# A minibinder against ribosomal protein eL30

The binder covered a patch of the large ribosomal subunit protein eL30 from a Hadesarchaea archaeon. This surface comprised the starts of two helices and neighboring loops, including one bearing a tyrosine between two prolines. The 94-residue binder laid its second helix across the patch, flanked by its first and third. All structures were modeled, and every effect on binding should be read as a prediction derived from them.

Target sequence: MGVAEEIRRAAETGQVVVGSRQTLKLLKLGRGKLVLVSSNCPQELKERVEHYCKLAGIKLYSYPGTGIELGVVMGKPYPVSLATVLDPGDSRLLSIVSE

Starting binder sequence: MEEEKIEEKAEKIQSKFKEQGKIILRLLKKARREGDEEAEEEYIDALFDVYYDRQDIFDLLDKLLKKGDYEAVIEVFESMEDFFAELEEKAEEQ

This is the structural model for those sequences.
């Protein structure tokens, strides 16, 4: 039982939007239930995302792997620095990262 | 001898990042031809993410080499090779 497995399940059964530009767009509209950020997301970008998450009341989870690892976890053929969970689907993702 | 092996692995990792960029550009071109705007936005973001990871990994390798921590350098190379293999497998399904 791990966070990576639940991230994959959310990507497969729910609705997860990947990408920094798309995540910022969603956050400015106050949309999203959880934001995932890689360990090596550029600091200025992470700070902007944290700011909008705080304003929107949306949780942010710092995944302890790089963007390449997060991309693998999500089943993408490329790295992922930021992603927005709109629907966790069948995953327990929202509950296991809430503390 | 060990320096040559480290340089060879570094060149291989550089080549893998270039291949990632080419794969994403191919996917982006296809998305534009098909009018798939959602995919287009995802692939544009993917190009930024490839760049971020490349910069980070080589910054890390540079720091480790300056510290003389060659065992950590090798571990980074091995980890990266494993992750690239998984990303490439996914790309072939696309």
């Amino acid at each position: 039982m791990g966070v990576a497995e639940e991230i994959r399940r959310a990507a497969e059964t729910g609705q997860v939007v990947v990408g920094s530009r798309q995540t910022l767009k969603l956050l400015k509209l106050g949309r999203g239930k959880l934001v995932l950020v890689s360990s090596n997301c550029p600091q200025e970008l992470k700070e902007r995302v944290e700011h909008y998450c705080k304003l929107a009341g949306i949780k942010l989870y710092s995944y302890p792997g790089t963007g390449i690892e997060l991309g693998v976890v999500m089943g993408k053929p490329y790295p992922v620095s930021l992603a927005t969970v709109l629907d966790p689907g069948d995953s327990r993702l929202l509950s296991i990262v809430s503390e | 001898m060990e320096e040559e092996k480290i340089e060879e692995k570094a060149e291989k990792i550089q080549s893998k990042f270039k291949e990632q960029g080419k794969i994403i550009l191919r996917l982006l071109k296809k998305a534009r031809r098909e009018g798939d705007e959602e995919a287009e936005e995802e692939y544009i973001d993917a190009l930024f993410d490839v760049y971020y990871d490349r910069q980070d990994i080589f910054d890390l390798l540079d720091k480790l080499l300056k510290k003389g921590d060659y065992e950590a350098v090798i571990e980074v190379f091995e980890s990266m090779e494993d992750f690239f293999a998984e990303l490439e497998e996914k790309a072939e399904e696309q």

Each design was built on, and compared with, the best one up to that point, termed the incumbent.

## Binder Leu87 and the site around target Arg21

The first design carried I24F/I44V/L87Q. Binder Ile24 had touched target Tyr78, Ile44 had touched target Arg21, and Leu87 had rested against target Ile68, Val72, Pro77 and Tyr78. The combination was flagged for a large predicted loss of affinity. No reliable complex was obtained. A polar amide may have suited the largely nonpolar site of Leu87 poorly, although no substitution was isolated.

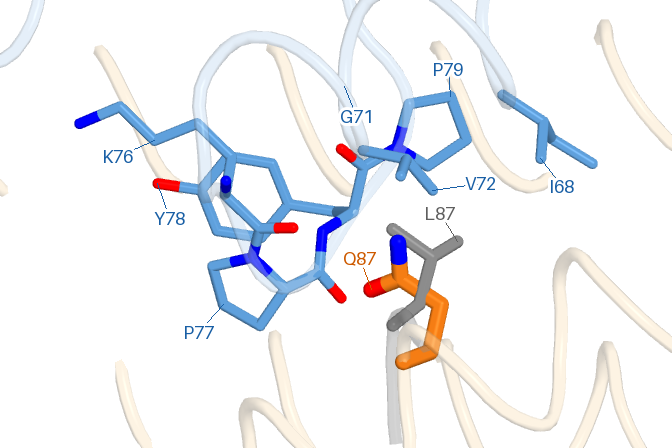
L87Q overlaid on the earlier pose near target Ile68, Val72, Pro77 and Tyr78, with the old side chain gray, the new one orange and target residues blue. Each close-up shows one of several predicted models, with close polar atoms joined by dashes; some don't hold up in repeat predictions, and the text doesn't count them.

E41W/L87T changed the same leucine along with binder Glu41, which had formed a salt bridge with target Arg21 and touched Gln22. Against the target, this form was predicted to perform far worse than the incumbent. Its placement was again uncertain. Losing the charge pair, shortening the leucine, or both could have been responsible.

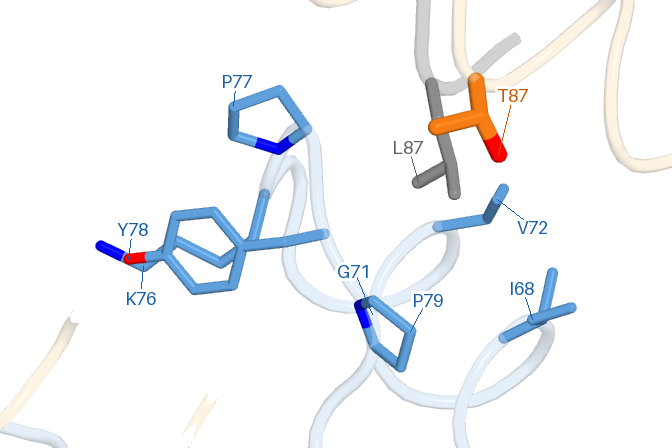
L87T with target Ile68, Val72, Pro77 and Tyr78.

## Along helix 2

D53E lengthened a binder aspartate that had hydrogen-bonded to target Asn40 and the backbone of Gly67 and Ile68, and had also touched Pro79. Put simply, the binder was predicted to hold the target more tightly, and this design became the incumbent. Glu53 kept those contacts except the Ile68 backbone bond, while binder Phe17 lost touch with Ile68. The contacts did not explain the gain, though the extra methylene may have allowed a less strained reach.

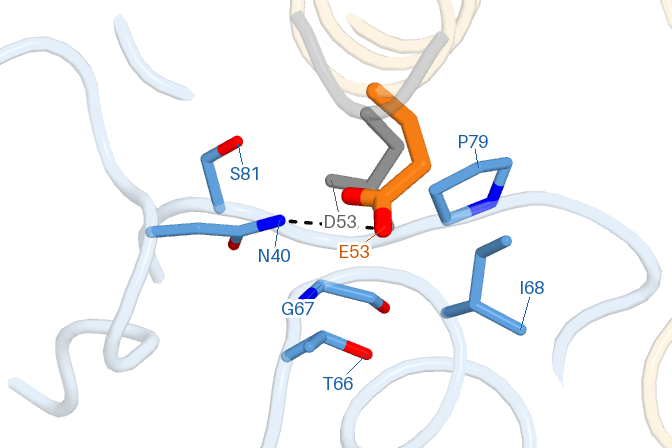
D53E with target Asn40, Thr66, Gly67, Ile68 and Pro79.

E41L replaced the binder glutamate paired with target Arg21 by a hydrocarbon side chain. Its computed effect was to weaken binding. Leu41 still touched target Gln22, but its salt bridge was gone, as were the salt bridge of binder Asp45 and the contact of Ile44 with Arg21. The arginine probably needed a polar partner here to hold it in place.

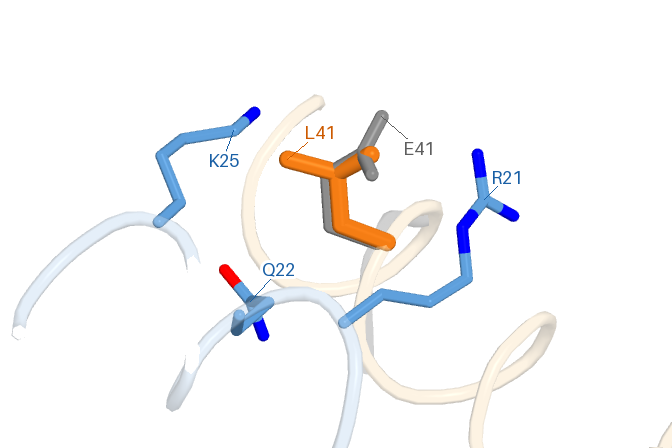
E41L with target Arg21, Gln22 and Lys25.

Y52H/D56W altered binder Tyr52, which had lain against target Pro42 and Leu45, and Asp56, which had hydrogen-bonded to target Asn40. The pair registered a predicted gain in affinity and was carried forward. His52 kept Pro42 and bonded to the Asn40 backbone, while Trp56 covered Asn40 and Thr66. Binder Glu53 gained hydrogen bonds to target Thr66 and the Ile68 backbone. The new rings may have fitted these loops more closely, but their contributions were not separated.

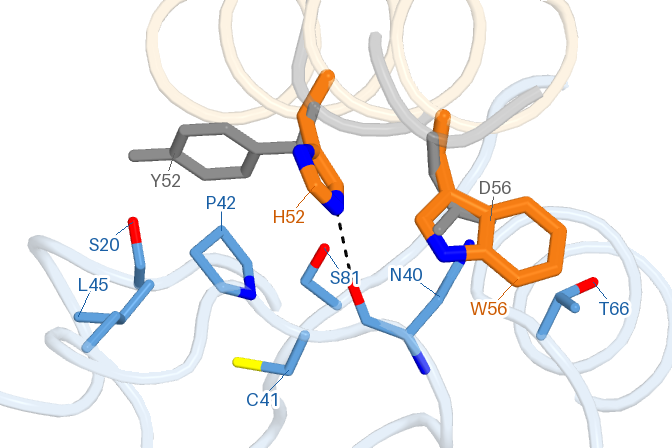
Y52H/D56W with target Asn40, Pro42, Leu45 and Thr66.

## Helix ends and flanking positions

A91R introduced a long cation late in helix 3, where binder Ala91 had only grazed target Pro77. In the models this form performed worse than the incumbent. Arg91 found no lasting partner, and binder Phe83 and Phe84 lost contact with target Glu69 and Ile68, respectively, suggesting a shift of helix 3.

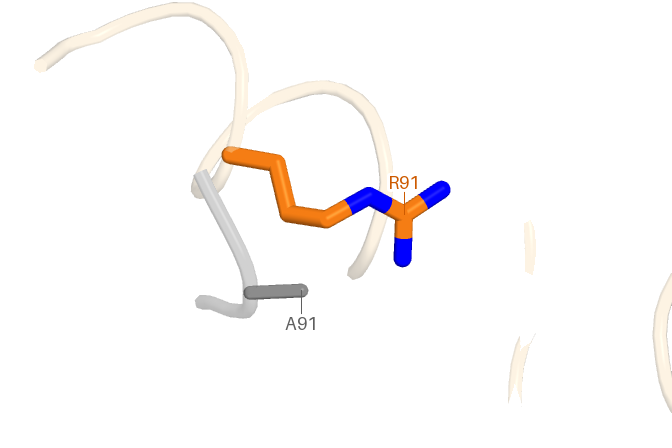
A91R with the earlier binder overlaid on the new pose and no target residue close enough to be drawn.

E38D shortened binder Glu38, which had made no persistent contact with the target. The binder was expected to hold on about as tightly as before, and the incumbent was retained. Asp38 merely brushed target Gln22, consistent with a peripheral position that tolerated either acid.

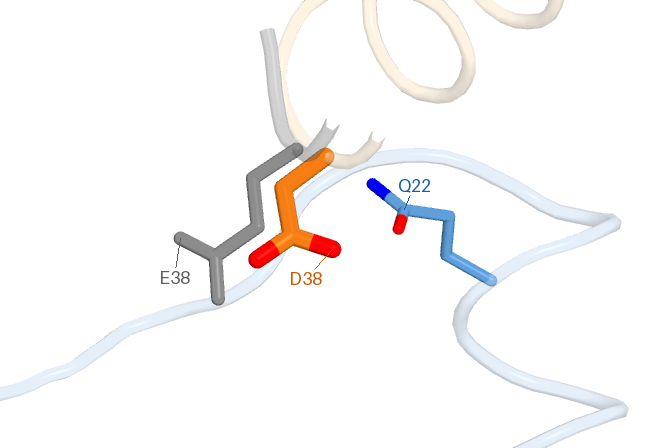
E38D with target Gln22.

F48W/H52M changed binder Phe48, in marginal contact with target Arg21, and His52, which had touched target Pro42 and bonded to the Asn40 backbone. The predicted effect was weaker binding. Trp48 only skimmed target Ser20. Met52 reached Pro42 and Leu45 but could not supply the hydrogen bond, and binder Glu53 lost its bond to target Thr66. The added bulk apparently did not compensate for the lost polar contacts.

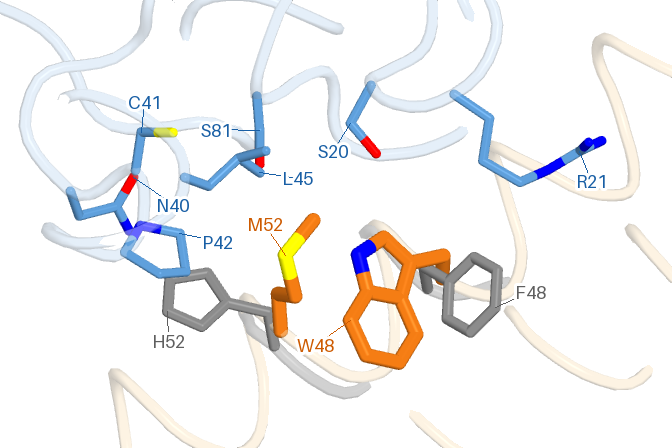
F48W/H52M with target Ser20, Arg21, Asn40, Pro42 and Leu45.

Q20L/E41L replaced binder Gln20, hydrogen-bonded to the backbone of target Pro77, and again replaced the glutamate facing target Arg21. The design showed a predicted loss of affinity. Leu20 met target Tyr78, but the Pro77 bond and the salt bridges from binder positions 41 and 45 disappeared. Because E41L alone had been unfavorable, the loss could not be assigned to Q20L.

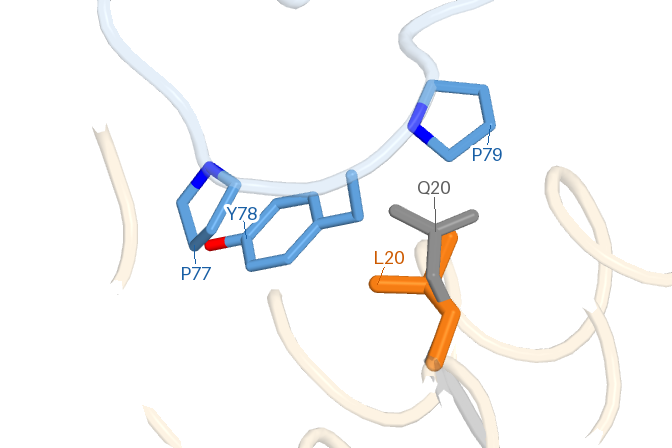
Q20L with target Pro77, Tyr78 and Pro79.

## The acidic face of helix 2 and the adjoining helix 3

D49V/L87N changed binder Asp49, which had lain along target Pro79 and Val80 and bonded to the backbone and side chain of Ser81, together with Leu87 in its nonpolar site. This form was computed to bind far worse than the incumbent. Val49 touched Pro79 and Ser81 without hydrogen bonding, and Asn87 only brushed the leucine's former partners. Either mismatch, nonpolar at a polar site or the reverse, could have contributed.

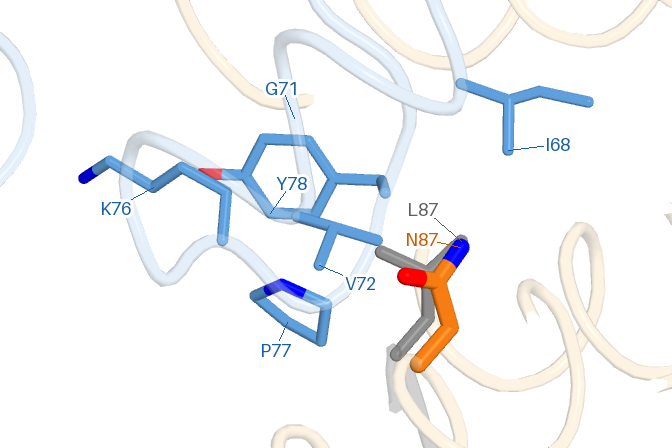
L87N with target Ile68, Val72, Pro77 and Tyr78.

D45K reversed the charge of binder Asp45, which had formed a salt bridge with target Arg21 and bonded to the backbone of Ser20, Arg21 and Gln22. Put simply, the binder was predicted to hold the target far less tightly. The models gave no dependable arrangement of the two chains. A carboxylate suits the exposed backbone NH groups at the start of a helix, whereas lysine could not accept those bonds and would probably repel Arg21.

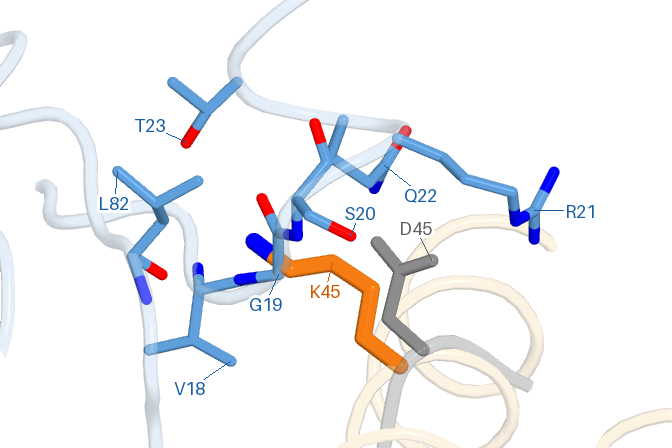
D45K overlaid on the earlier pose near target Gly19, Ser20, Arg21 and Gln22.

Y43E/E86L/K90R altered binder Tyr43, Glu86 and Lys90, which had touched target Tyr78, Val72, and Gly75 and Pro77, respectively. Together they greatly weakened predicted binding. None of the new residues held a contact, and binder Phe84 and Leu87 lost target Ile68. Helix 3 appeared to have loosened, though no single cause was identified.

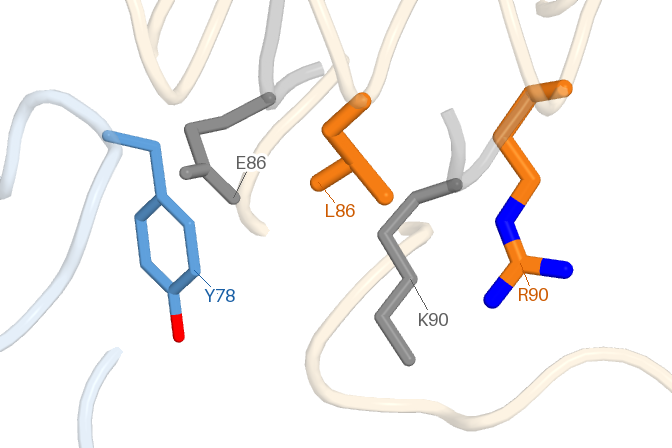
E86L/K90R with target Tyr78, the earlier binder overlaid on the new pose.

E53D restored the original binder aspartate where Glu53 had bonded to target Asn40, Thr66 and the Ile68 backbone and rested against Gly67, Ile68 and Pro79. It was flagged for a large predicted loss of affinity. Asp53 bonded to Asn40 and the Gly67 and Ile68 backbone, but lost Thr66 and the close fit against Ile68 and Pro79. Both directions of this exchange thus favored glutamate, plausibly for its reach.

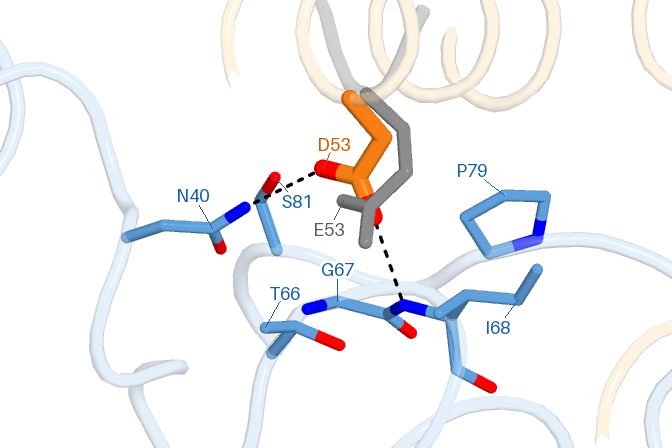
E53D with target Asn40, Thr66, Gly67, Ile68 and Pro79.

## The binder's N-terminus and the loop around target Tyr78

M1S changed the binder's first residue, which had no regular contact with the target. The modeled form performed worse than the incumbent. Ser1 did not engage the target either, so the contacts offered no explanation.

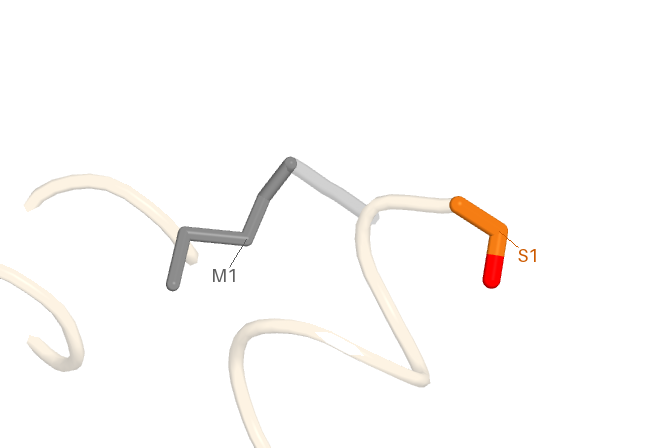
M1S with the earlier binder overlaid on the new pose and no target residue close enough to be drawn.

Q20V/E41N/K90W replaced binder Gln20, bonded to the target Pro77 backbone; Glu41, paired with target Arg21; and Lys90, lying against target Gly75 and Pro77. The binder was predicted to grip more tightly, and this design became the incumbent. Trp90 lay against Pro77 and Tyr78, Asn41 hydrogen-bonded to Arg21, and Val20 made no lasting contact. Binder His52 and Glu53 lost their bonds to target Asn40 and Thr66, respectively. Ring packing by the indole may have outweighed these losses, with asparagine preserving a polar partner for Arg21, but neither was tested alone.

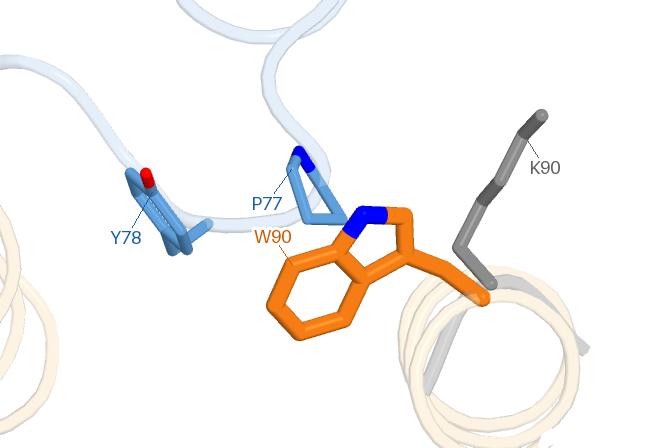
K90W with target Pro77 and Tyr78.

A46L/H52A enlarged binder Ala46, which had touched target Tyr78, and truncated His52, which had touched target Pro42. The computed effect was a marked weakening of binding. Both contacts persisted, but binder Glu42 lost its packing against target Val18 and Lys76, and Asn41 lost its backbone bond to target Arg21. Leucine may have crowded the interface, or alanine may have covered Pro42 too thinly.

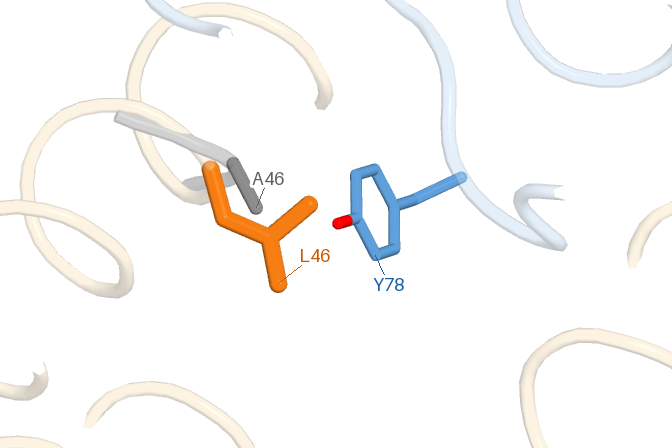
A46L with target Tyr78.

D49N/W56H/F83L changed binder Asp49, bonded to target Ser81; Trp56, covering target Asn40 and Thr66; and Phe83, against target Ile68 and Pro79. The design registered a large predicted loss of affinity. Asn49 bonded to the Ser81 side chain and Pro79 backbone but lost the Ser81 backbone. His56 no longer reached Thr66, and Leu83 exchanged Pro79 for target Glu69. The missing carboxylate and the smaller side chains were all plausible causes.

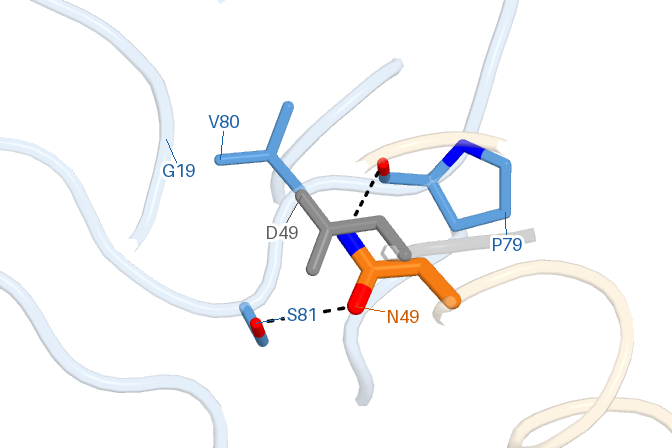
D49N with target Pro79, Val80 and Ser81.

## The interface as a whole

The best design overall carried Q20V/E41N/Y52H/E53-forming substitution D53E/D56W/K90W. It had a confidently modeled interface and was predicted to bind far better than the starting binder.

Final binder sequence: MEEEKIEEKAEKIQSKFKEVGKIILRLLKKARREGDEEAENEYIDALFDVYHERQWIFDLLDKLLKKGDYEAVIEVFESMEDFFAELEEWAEEQ

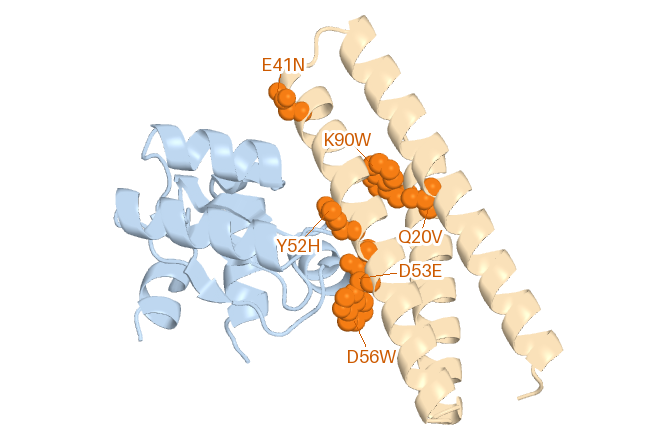
The final complex, with the target pale blue, the binder pale orange and side chains that differ from the start as orange spheres.

The predictions favored a row of acidic residues on binder helix 2: Asp45 at the start of the target helix bearing Arg21, and glutamate rather than aspartate at position 53, facing target Asn40, Ile68 and Pro79. Asp49 against target Ser81 also appeared important, although it was changed only in combinations. Binder Glu42, paired with target Lys76 and Tyr78, was never varied. Position 41 favored a polar partner for target Arg21, but apparently needed no charge.

Around this row, the predictions favored rings and nonpolar side chains: binder His52 at target Pro42, Trp56 over Asn40 and Thr66, Phe83 at Ile68 and Pro79, and Leu87 and Trp90 against Pro77 and Tyr78. That evidence came from combined substitutions. Single substitutions argued against lysine at binder position 45, leucine at 41, arginine at 91 and, for no evident reason, serine at 1. Combined ones cautioned against polar residues at 87 and added bulk at 46.